# Fitting a nanobody to the helix and adjoining strands of SpoVG

The starting design is a nanobody (VHH) modelled against a helix of the septation regulator SpoVG from Heliobacterium, and against the strands and loop beside it.

Target sequence: MMVTNVKLKKFDAERKVKAVVSVTLDNAFVVHDIKVVESPKGLIVTMPSRKIRSGGYRDIAHPISQEAREMISKAVLDTFERAQIEGASTL

Starting nanobody: QVQLQESGGGLVQPGGSLRLSCAASGTIISLYAMGWYRQAPGKERELVASIFRSGRTEYAESVEGRFTISRDNVKNTLYLQMNSLKPEDTAMYYCRDALYNSWGQGTQVTVSS

Co-folded model of the target and the binder:
Amino acid sequence: MMVTNVKLKKFDAERKVKAVVSVTLDNAFVVHDIKVVESPKGLIVTMPSRKIRSGGYRDIAHPISQEAREMISKAVLDTFERAQIEGASTL
Amino acid sequence: QVQLQESGGGLVQPGGSLRLSCAASGTIISLYAMGWYRQAPGKERELVASIFRSGRTEYAESVEGRFTISRDNVKNTLYLQMNSLKPEDTAMYYCRDALYNSWGQGTQVTVSS
Repeated sequence: MMVTNVKLKKFDAERKVKAVVSVTLDNAFVVHDIKVVESPKGLIVTMPSRKIRSGGYRDIAHPISQEAREMISKAVLDTFERAQIEGASTL
Repeated sequence: QVQLQESGGGLVQPGGSLRLSCAASGTIISLYAMGWYRQAPGKERELVASIFRSGRTEYAESVEGRFTISRDNVKNTLYLQMNSLKPEDTAMYYCRDALYNSWGQGTQVTVSS
């Protein structure tokens, strides 16, 4: 299983949620509402989730192996950071 | 709050070398991609060199082979080594991370005989 596309949608430099992205797997399956989030340890990638009745959150979709989690996170963060670094020169 | 401060610019002759520094506070530079940019009078600001979280580096075609971006994670400092300088390299140089959208004062590099 491979990430075959990453699409950045929303960017807000002043919020903890820095971007909302869509990731396409194997040219066949898309996951929407993946987020790039600022944390004390750097940028992290969170899966789409919904609020549950007990007050917490449950992922709608998530990787089930560390390899898949790292692959998705790397692809998303590489895309985000390149867009930011390259985009800065236009302003 | 994040602060980036550029230094190390100056006047040099063509063929000379300079090393620029970007001292960072309020952030850990190894956690984010970092870039060096330059702006010459009358031109748009351009990306000169990038270093990504992985350590991968990329360069503008006009400086590849002459400039080297690096970082010292202990000193929390980004560097740009500029060799074989040309008059066309004359510009104000700025550093920036991928996360924040503000520009510092920069450091002036002037290459003339």

Residues are numbered sequentially along each chain, without an antibody scheme. The binder's CDR2 faces the charged helix residues D78, E81 and R82, while its A33, L47 and A98 gather around target I85. To one side, binder L31, Y32 and L99 cover a target patch that includes E38, G42 and L43.

All structures and effects here are predictions from a structural model, plausible but untested by experiment. Each step mutates the parent sequence, meaning the best nanobody so far.

## Along the target helix

Step 1 makes R53->S in CDR2, where the arginine lies against target L77 and E81 and forms salt bridges with D78 and E81. The mutation is expected to enhance affinity and joins the parent sequence. Serine hydrogen-bonds to target E81 through both backbone and side chain, while binder R56 takes up a salt bridge with target D78. A compact polar group may fit here more easily than a long charged one.

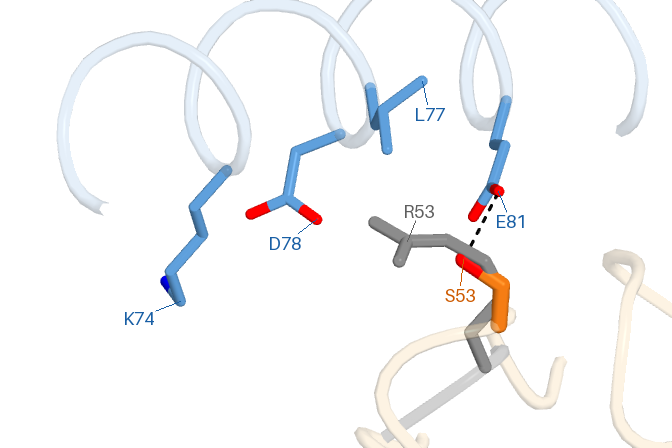
R53->S near target K74, L77, D78 and E81, with the old side chain gray, the new one orange and target residues blue. These views use one predicted model apiece and draw its polar contacts as dashes; the text goes by what most predictions agree on, which may be fewer bonds.

Step 2 tries G35->I in CDR1, replacing a glycine that only grazes target I85. Predicted binding is worse, so glycine stays. Isoleucine does rest on I85, but binder L47 loses its contact there, suggesting that the added bulk displaces existing packing.

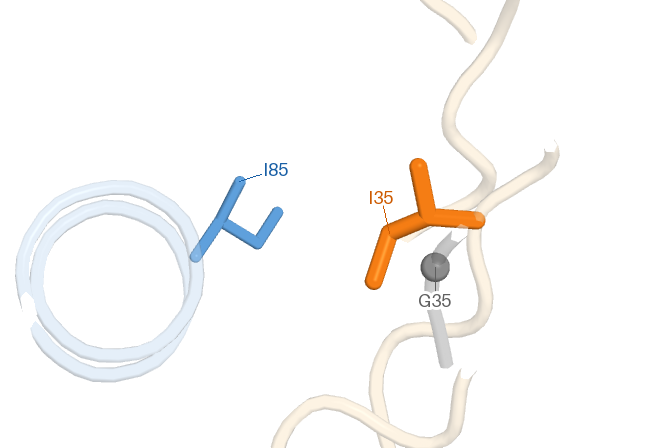
G35->I beside target I85.

Step 3 combines S54->N in CDR2 with L99->S in CDR3. The old serine skims target D78, and the leucine lies against target K18, L43 and F80. The pair is expected to reduce affinity and is dropped. Both new side chains make only glancing contact. Lost leucine packing is a plausible cause, though neither mutation is tested alone.

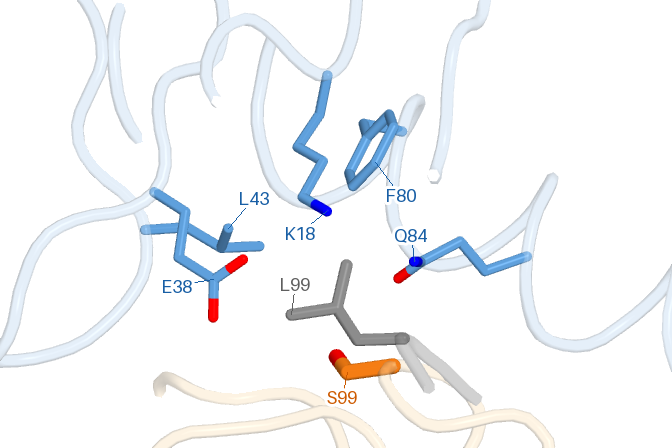
L99->S among target K18, E38, L43, F80 and Q84.

In step 4, A98->H changes a CDR3 alanine that nestles against target Q84 and I85, its backbone hydrogen-bonded to Q84. This design is predicted to bind far worse. Histidine keeps that bond and the I85 contact, but binder Y32 leaves target G42 and L43, and binder Y37 loses its bond to the I85 backbone. The ring probably needs more room than the site offers.

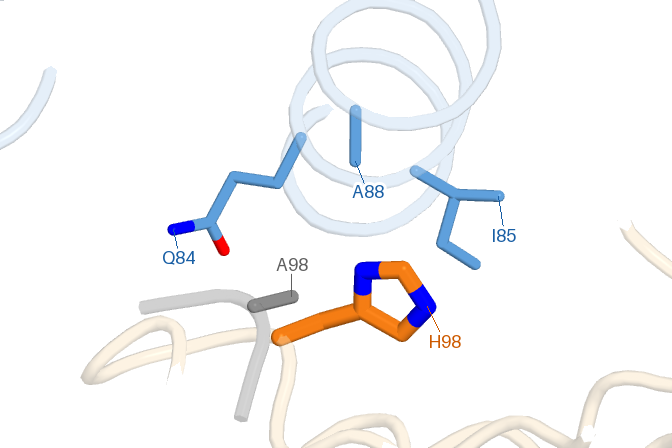
A98->H next to target Q84, I85 and A88.

Step 5, F52->T, replaces a CDR2 ring resting on target E81 and R82. A large reduction in affinity is expected, and the parent sequence stands. Threonine retains only the E81 contact, so the broad ring may be needed to span the carbon-rich stems of both charged residues.

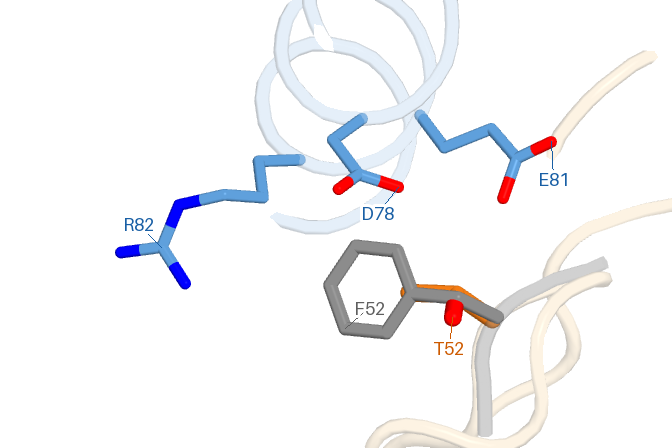
F52->T facing target D78, E81 and R82.

## Around CDR3

Step 6 introduces R96->K. The arginine touches target A88 and hydrogen-bonds to the backbone of target Q84. The lysine variant is predicted to bind worse and is set aside. It still meets A88 but lacks the bond. Since the charge is unchanged, the geometry of arginine's hydrogen-bond donors probably matters.

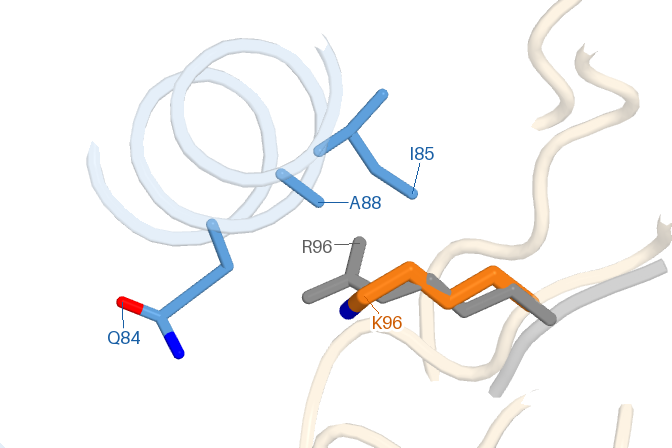
R96->K near target Q84, I85 and A88.

Step 7 pairs L99->Q with Y100->H. The leucine contacts target K18, L43 and F80, while the tyrosine leans on target E38 and hydrogen-bonds to it. Together the mutations are expected to enhance affinity, and both are carried forward. Glutamine bonds to target E38 and Q84, and histidine only brushes E38. This polar link between strand and helix may outweigh the lost packing, although the credit belongs to the pair.

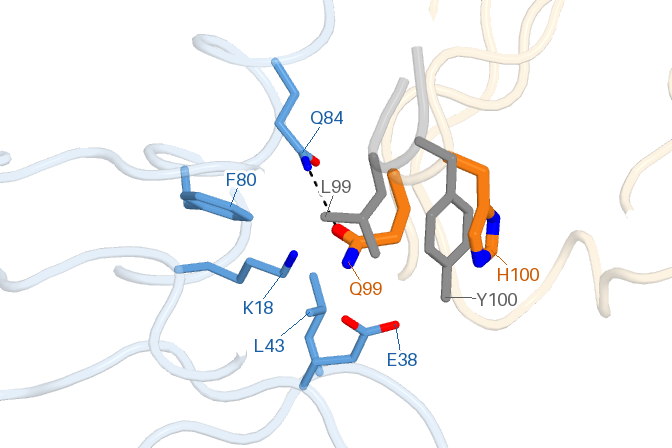
L99->Q and Y100->H with target K18, E38, L43, F80 and Q84.

## CDR2 and the surroundings of target I85

Step 8 makes S50->D at a CDR2 serine that now touches target I85. Binding is predicted to be far worse, so serine remains. Aspartate also sits against I85, where it likely gives up water without finding a partner for its charge.

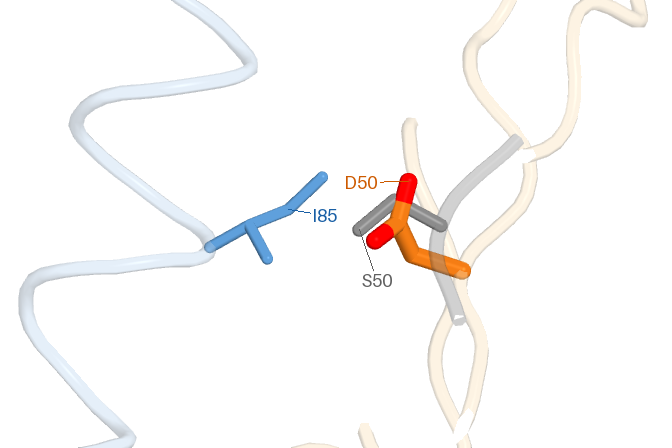
S50->D beside target I85.

In step 9, R56->S replaces a CDR2 arginine lying close to another positive residue, target R82. The design is predicted to bind better and becomes the parent sequence. Serine hydrogen-bonds to target K74, and binder E58 now packs against R82. Relief of charge repulsion and the new contacts may both contribute.

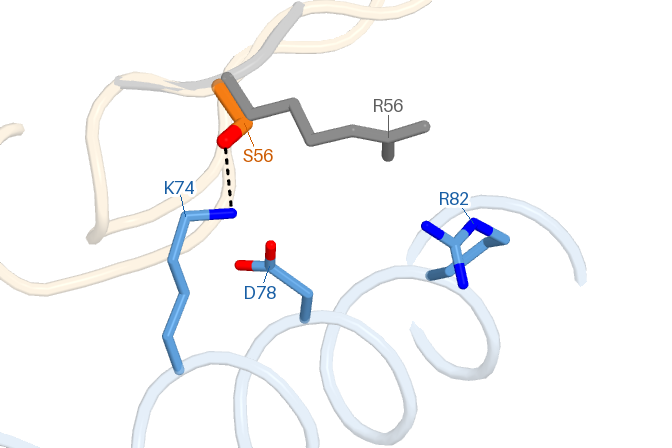
R56->S near target K74, D78 and R82.

Step 10 tests A33->Q in CDR1, where alanine fits against target E81 and I85. It is expected to reduce affinity sharply and is rejected. Glutamine adds a bond to the E81 backbone, but binder Y37 loses its bond to I85 and binder E58 its packing on target R82. One new hydrogen bond apparently cannot repay that disturbance.

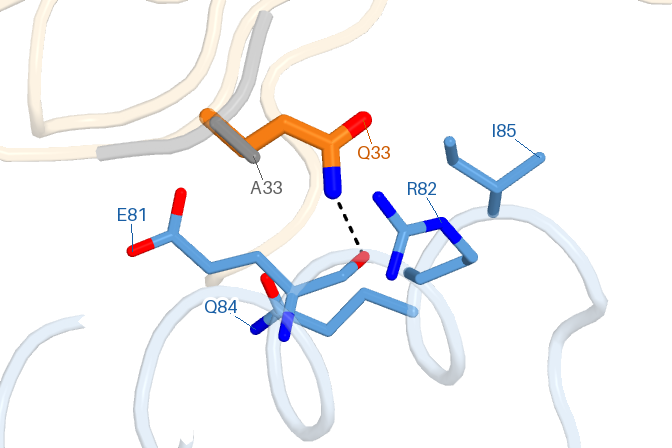
A33->Q among target E81, R82, Q84 and I85.

Step 11, A98->I, returns to the CDR3 alanine beside target Q84 and I85. The variant is predicted to bind worse. Isoleucine keeps both contacts, yet binder A33, Y37 and L47 all lose interactions with I85. As with histidine, a larger residue seems to unseat other parts of the binder.

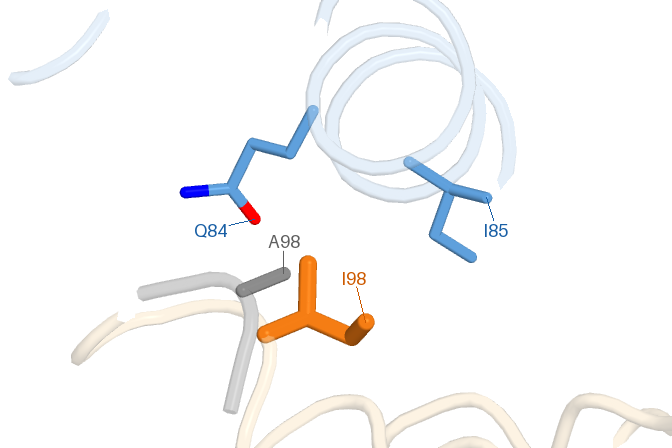
A98->I against target Q84 and I85.

Step 12 makes S54->L in CDR2, where serine now touches target K74 and hydrogen-bonds to target D78. Expected affinity is about the same, and the parent sequence is kept. Leucine lies against target K74 and L77, perhaps trading the bond for packing of similar worth.

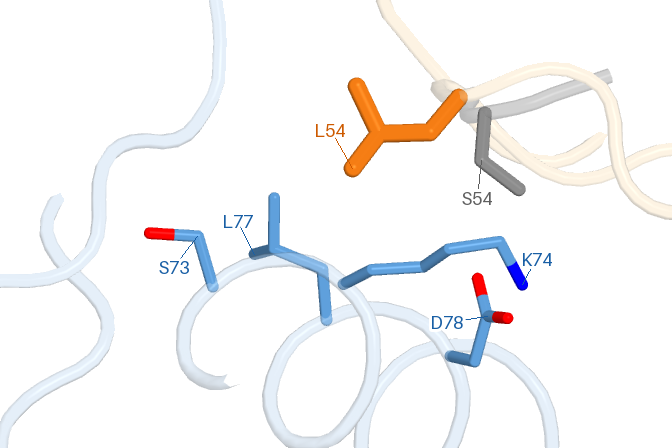
S54->L near target S73, K74, L77 and D78.

Step 13 couples A33->G with G35->V in CDR1. The alanine contacts target E81 and I85, while the original glycine hardly reaches I85. The combination is expected to reduce affinity and is discarded. Valine now meets I85, but the new glycine only grazes E81. Bulk at position 35 seems a poor substitute for the methyl group at 33, though the two effects cannot be separated.

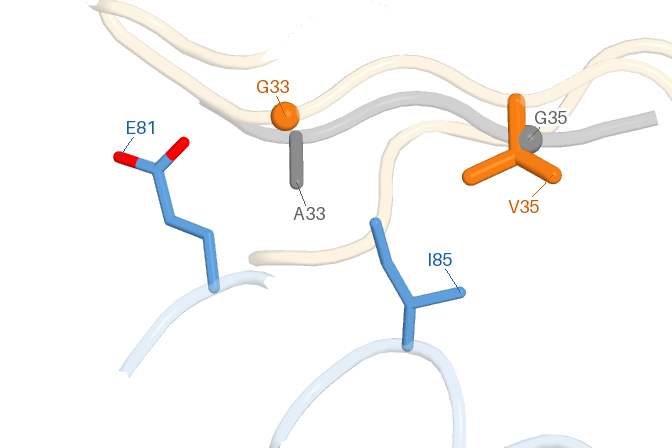
A33->G and G35->V beside target E81 and I85.

## The strand patch and the charged side of the helix

In step 14, Y32->R replaces the CDR1 tyrosine covering target G42 and L43. Predicted binding is worse, so tyrosine stays. Arginine finds no lasting contact, and binder Q99 loses its bond to target Q84. This uncharged spot probably suits a ring better than a flexible cation.

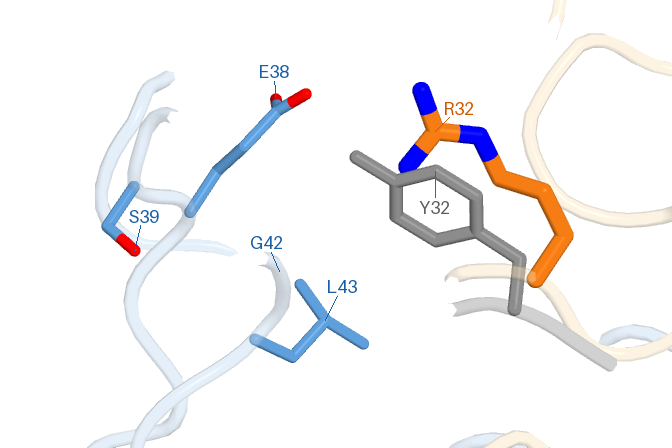
Y32->R near target E38, S39, G42 and L43.

Step 15 applies S53->P to the CDR2 serine whose backbone and side chain both bond to target E81. The result is predicted to bind far worse. Proline touches E81 but makes neither bond, and binder S54 loses its hold on target K74 and D78. Proline has no backbone NH or hydroxyl to donate, which likely explains much of the loss.

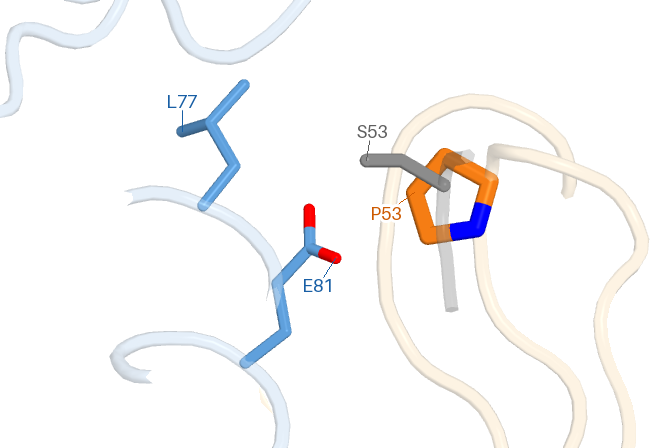
S53->P facing target L77 and E81.

Step 16 joins Y32->W with Q99->S. The tyrosine rests on target G42 and L43, and the glutamine bonds to target E38 and Q84. Reduced affinity is expected, and neither mutation is kept. Tryptophan preserves the packing and extends it to E38, while serine bonds only to Q84. Serine may be too short to link strand and helix, but tryptophan could also carry a cost.

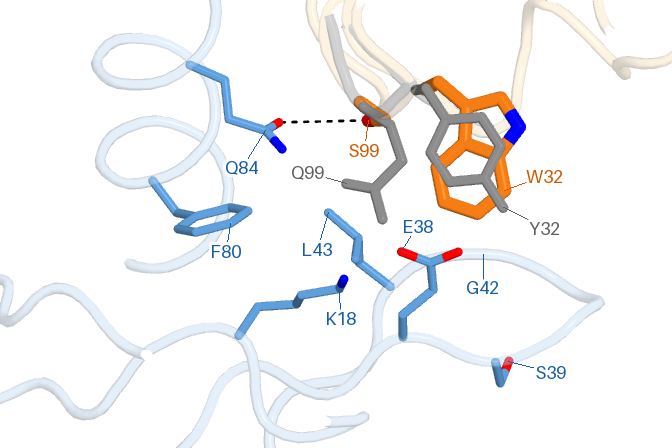
Y32->W and Q99->S with target residues including E38, G42, L43 and Q84.

Step 17, S53->N, revisits the serine that hydrogen-bonds to target E81. Asparagine is expected to reduce affinity, so serine remains. Only the backbone bond survives, suggesting that the small hydroxyl is particularly well placed for this carboxylate.

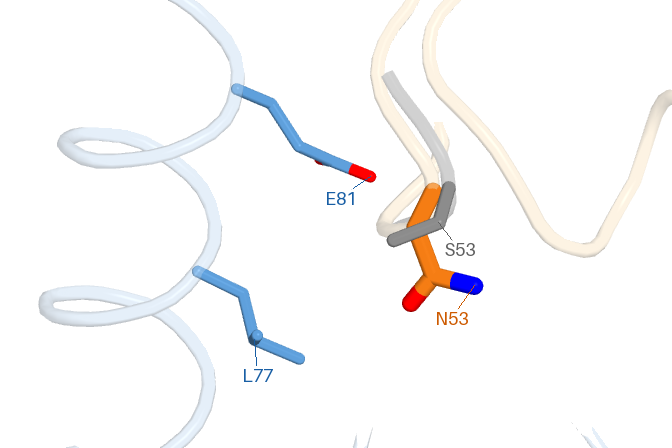
S53->N facing target L77 and E81.

Step 18 combines E58->D in CDR2 with N101->Q in CDR3. The glutamate lies along target R82 in a salt bridge, near the like-charged target E86, and the asparagine just reaches target L91. This design is predicted to bind far worse and is dropped. Aspartate keeps both charge interactions but loses the packing, and glutamine has no stable partner. Either change could contribute.

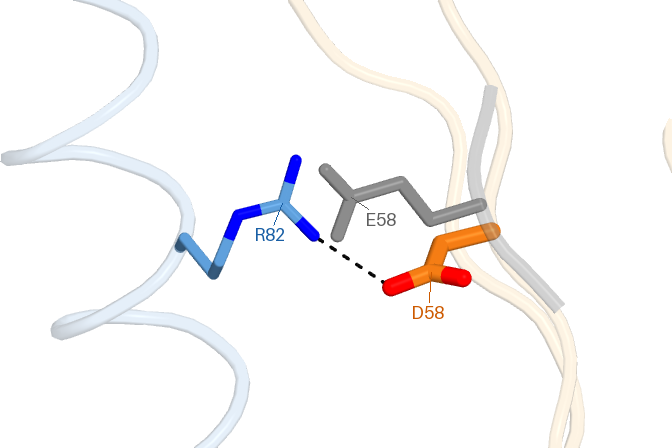
E58->D beside target R82.

Step 19 makes E58->D alone, at the same glutamate paired with target R82. Predicted binding is worse, leaving the parent sequence unchanged. The salt bridge again persists without the packing, and binder S54 and S56 lose contact with target K74, so glutamate's extra length appears useful. The larger loss in step 18 suggests that N101->Q also costs something, which its faint contact does not readily explain.

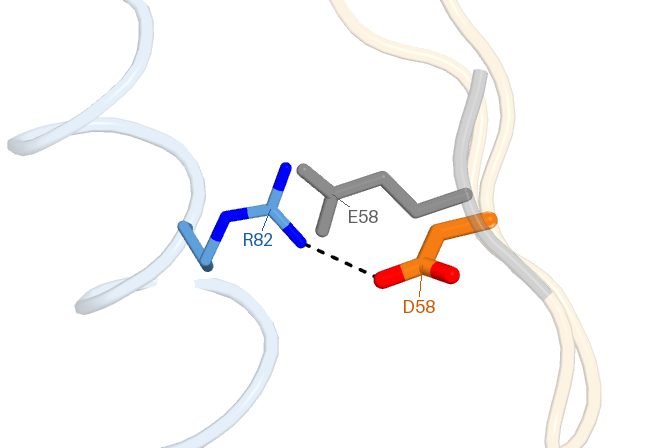
E58->D with target R82.

## What SpoVG wants from a binder

The best design is the parent sequence from step 9, carrying R53->S, R56->S, L99->Q and Y100->H. It is predicted to bind far better than the starting nanobody, and its interface is modelled with confidence.

Final nanobody: QVQLQESGGGLVQPGGSLRLSCAASGTIISLYAMGWYRQAPGKERELVASIFSSGSTEYAESVEGRFTISRDNVKNTLYLQMNSLKPEDTAMYYCRDAQHNSWGQGTQVTVSS

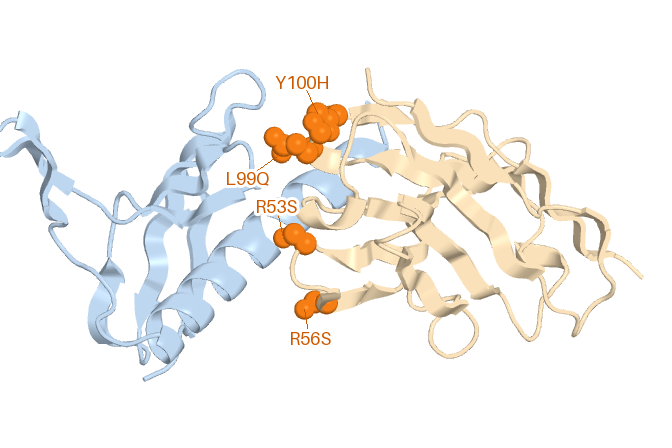
The final complex, with the target pale blue, the binder pale orange and side chains that differ from the start as orange spheres.

The predictions favor a close fit around target I85 and A88. Binder A33 and A98 supply small side chains, supported by L47 and W103, while Y37 and R96 hydrogen-bond to the target backbone. Added bulk at binder positions 33, 35 or 98 is disfavored, as is a negative charge at 50.

Along the charged part of the helix, they favor a binder with phenylalanine at 52, serine at 53 for target E81, serine at 56 for target K74, and glutamate at 58 for target R82. Position 54 accepts serine or leucine. Arginine at 53 or 56 fares less well, as does proline or asparagine at 53.

Beside the helix, the preferred binder keeps L31 on the target loop and Y32 over target G42 and L43. Its Q99, introduced together with H100, reaches both target E38 and Q84. Throughout, the predictions tend to favor side chains that fit without costing their neighbors established contacts.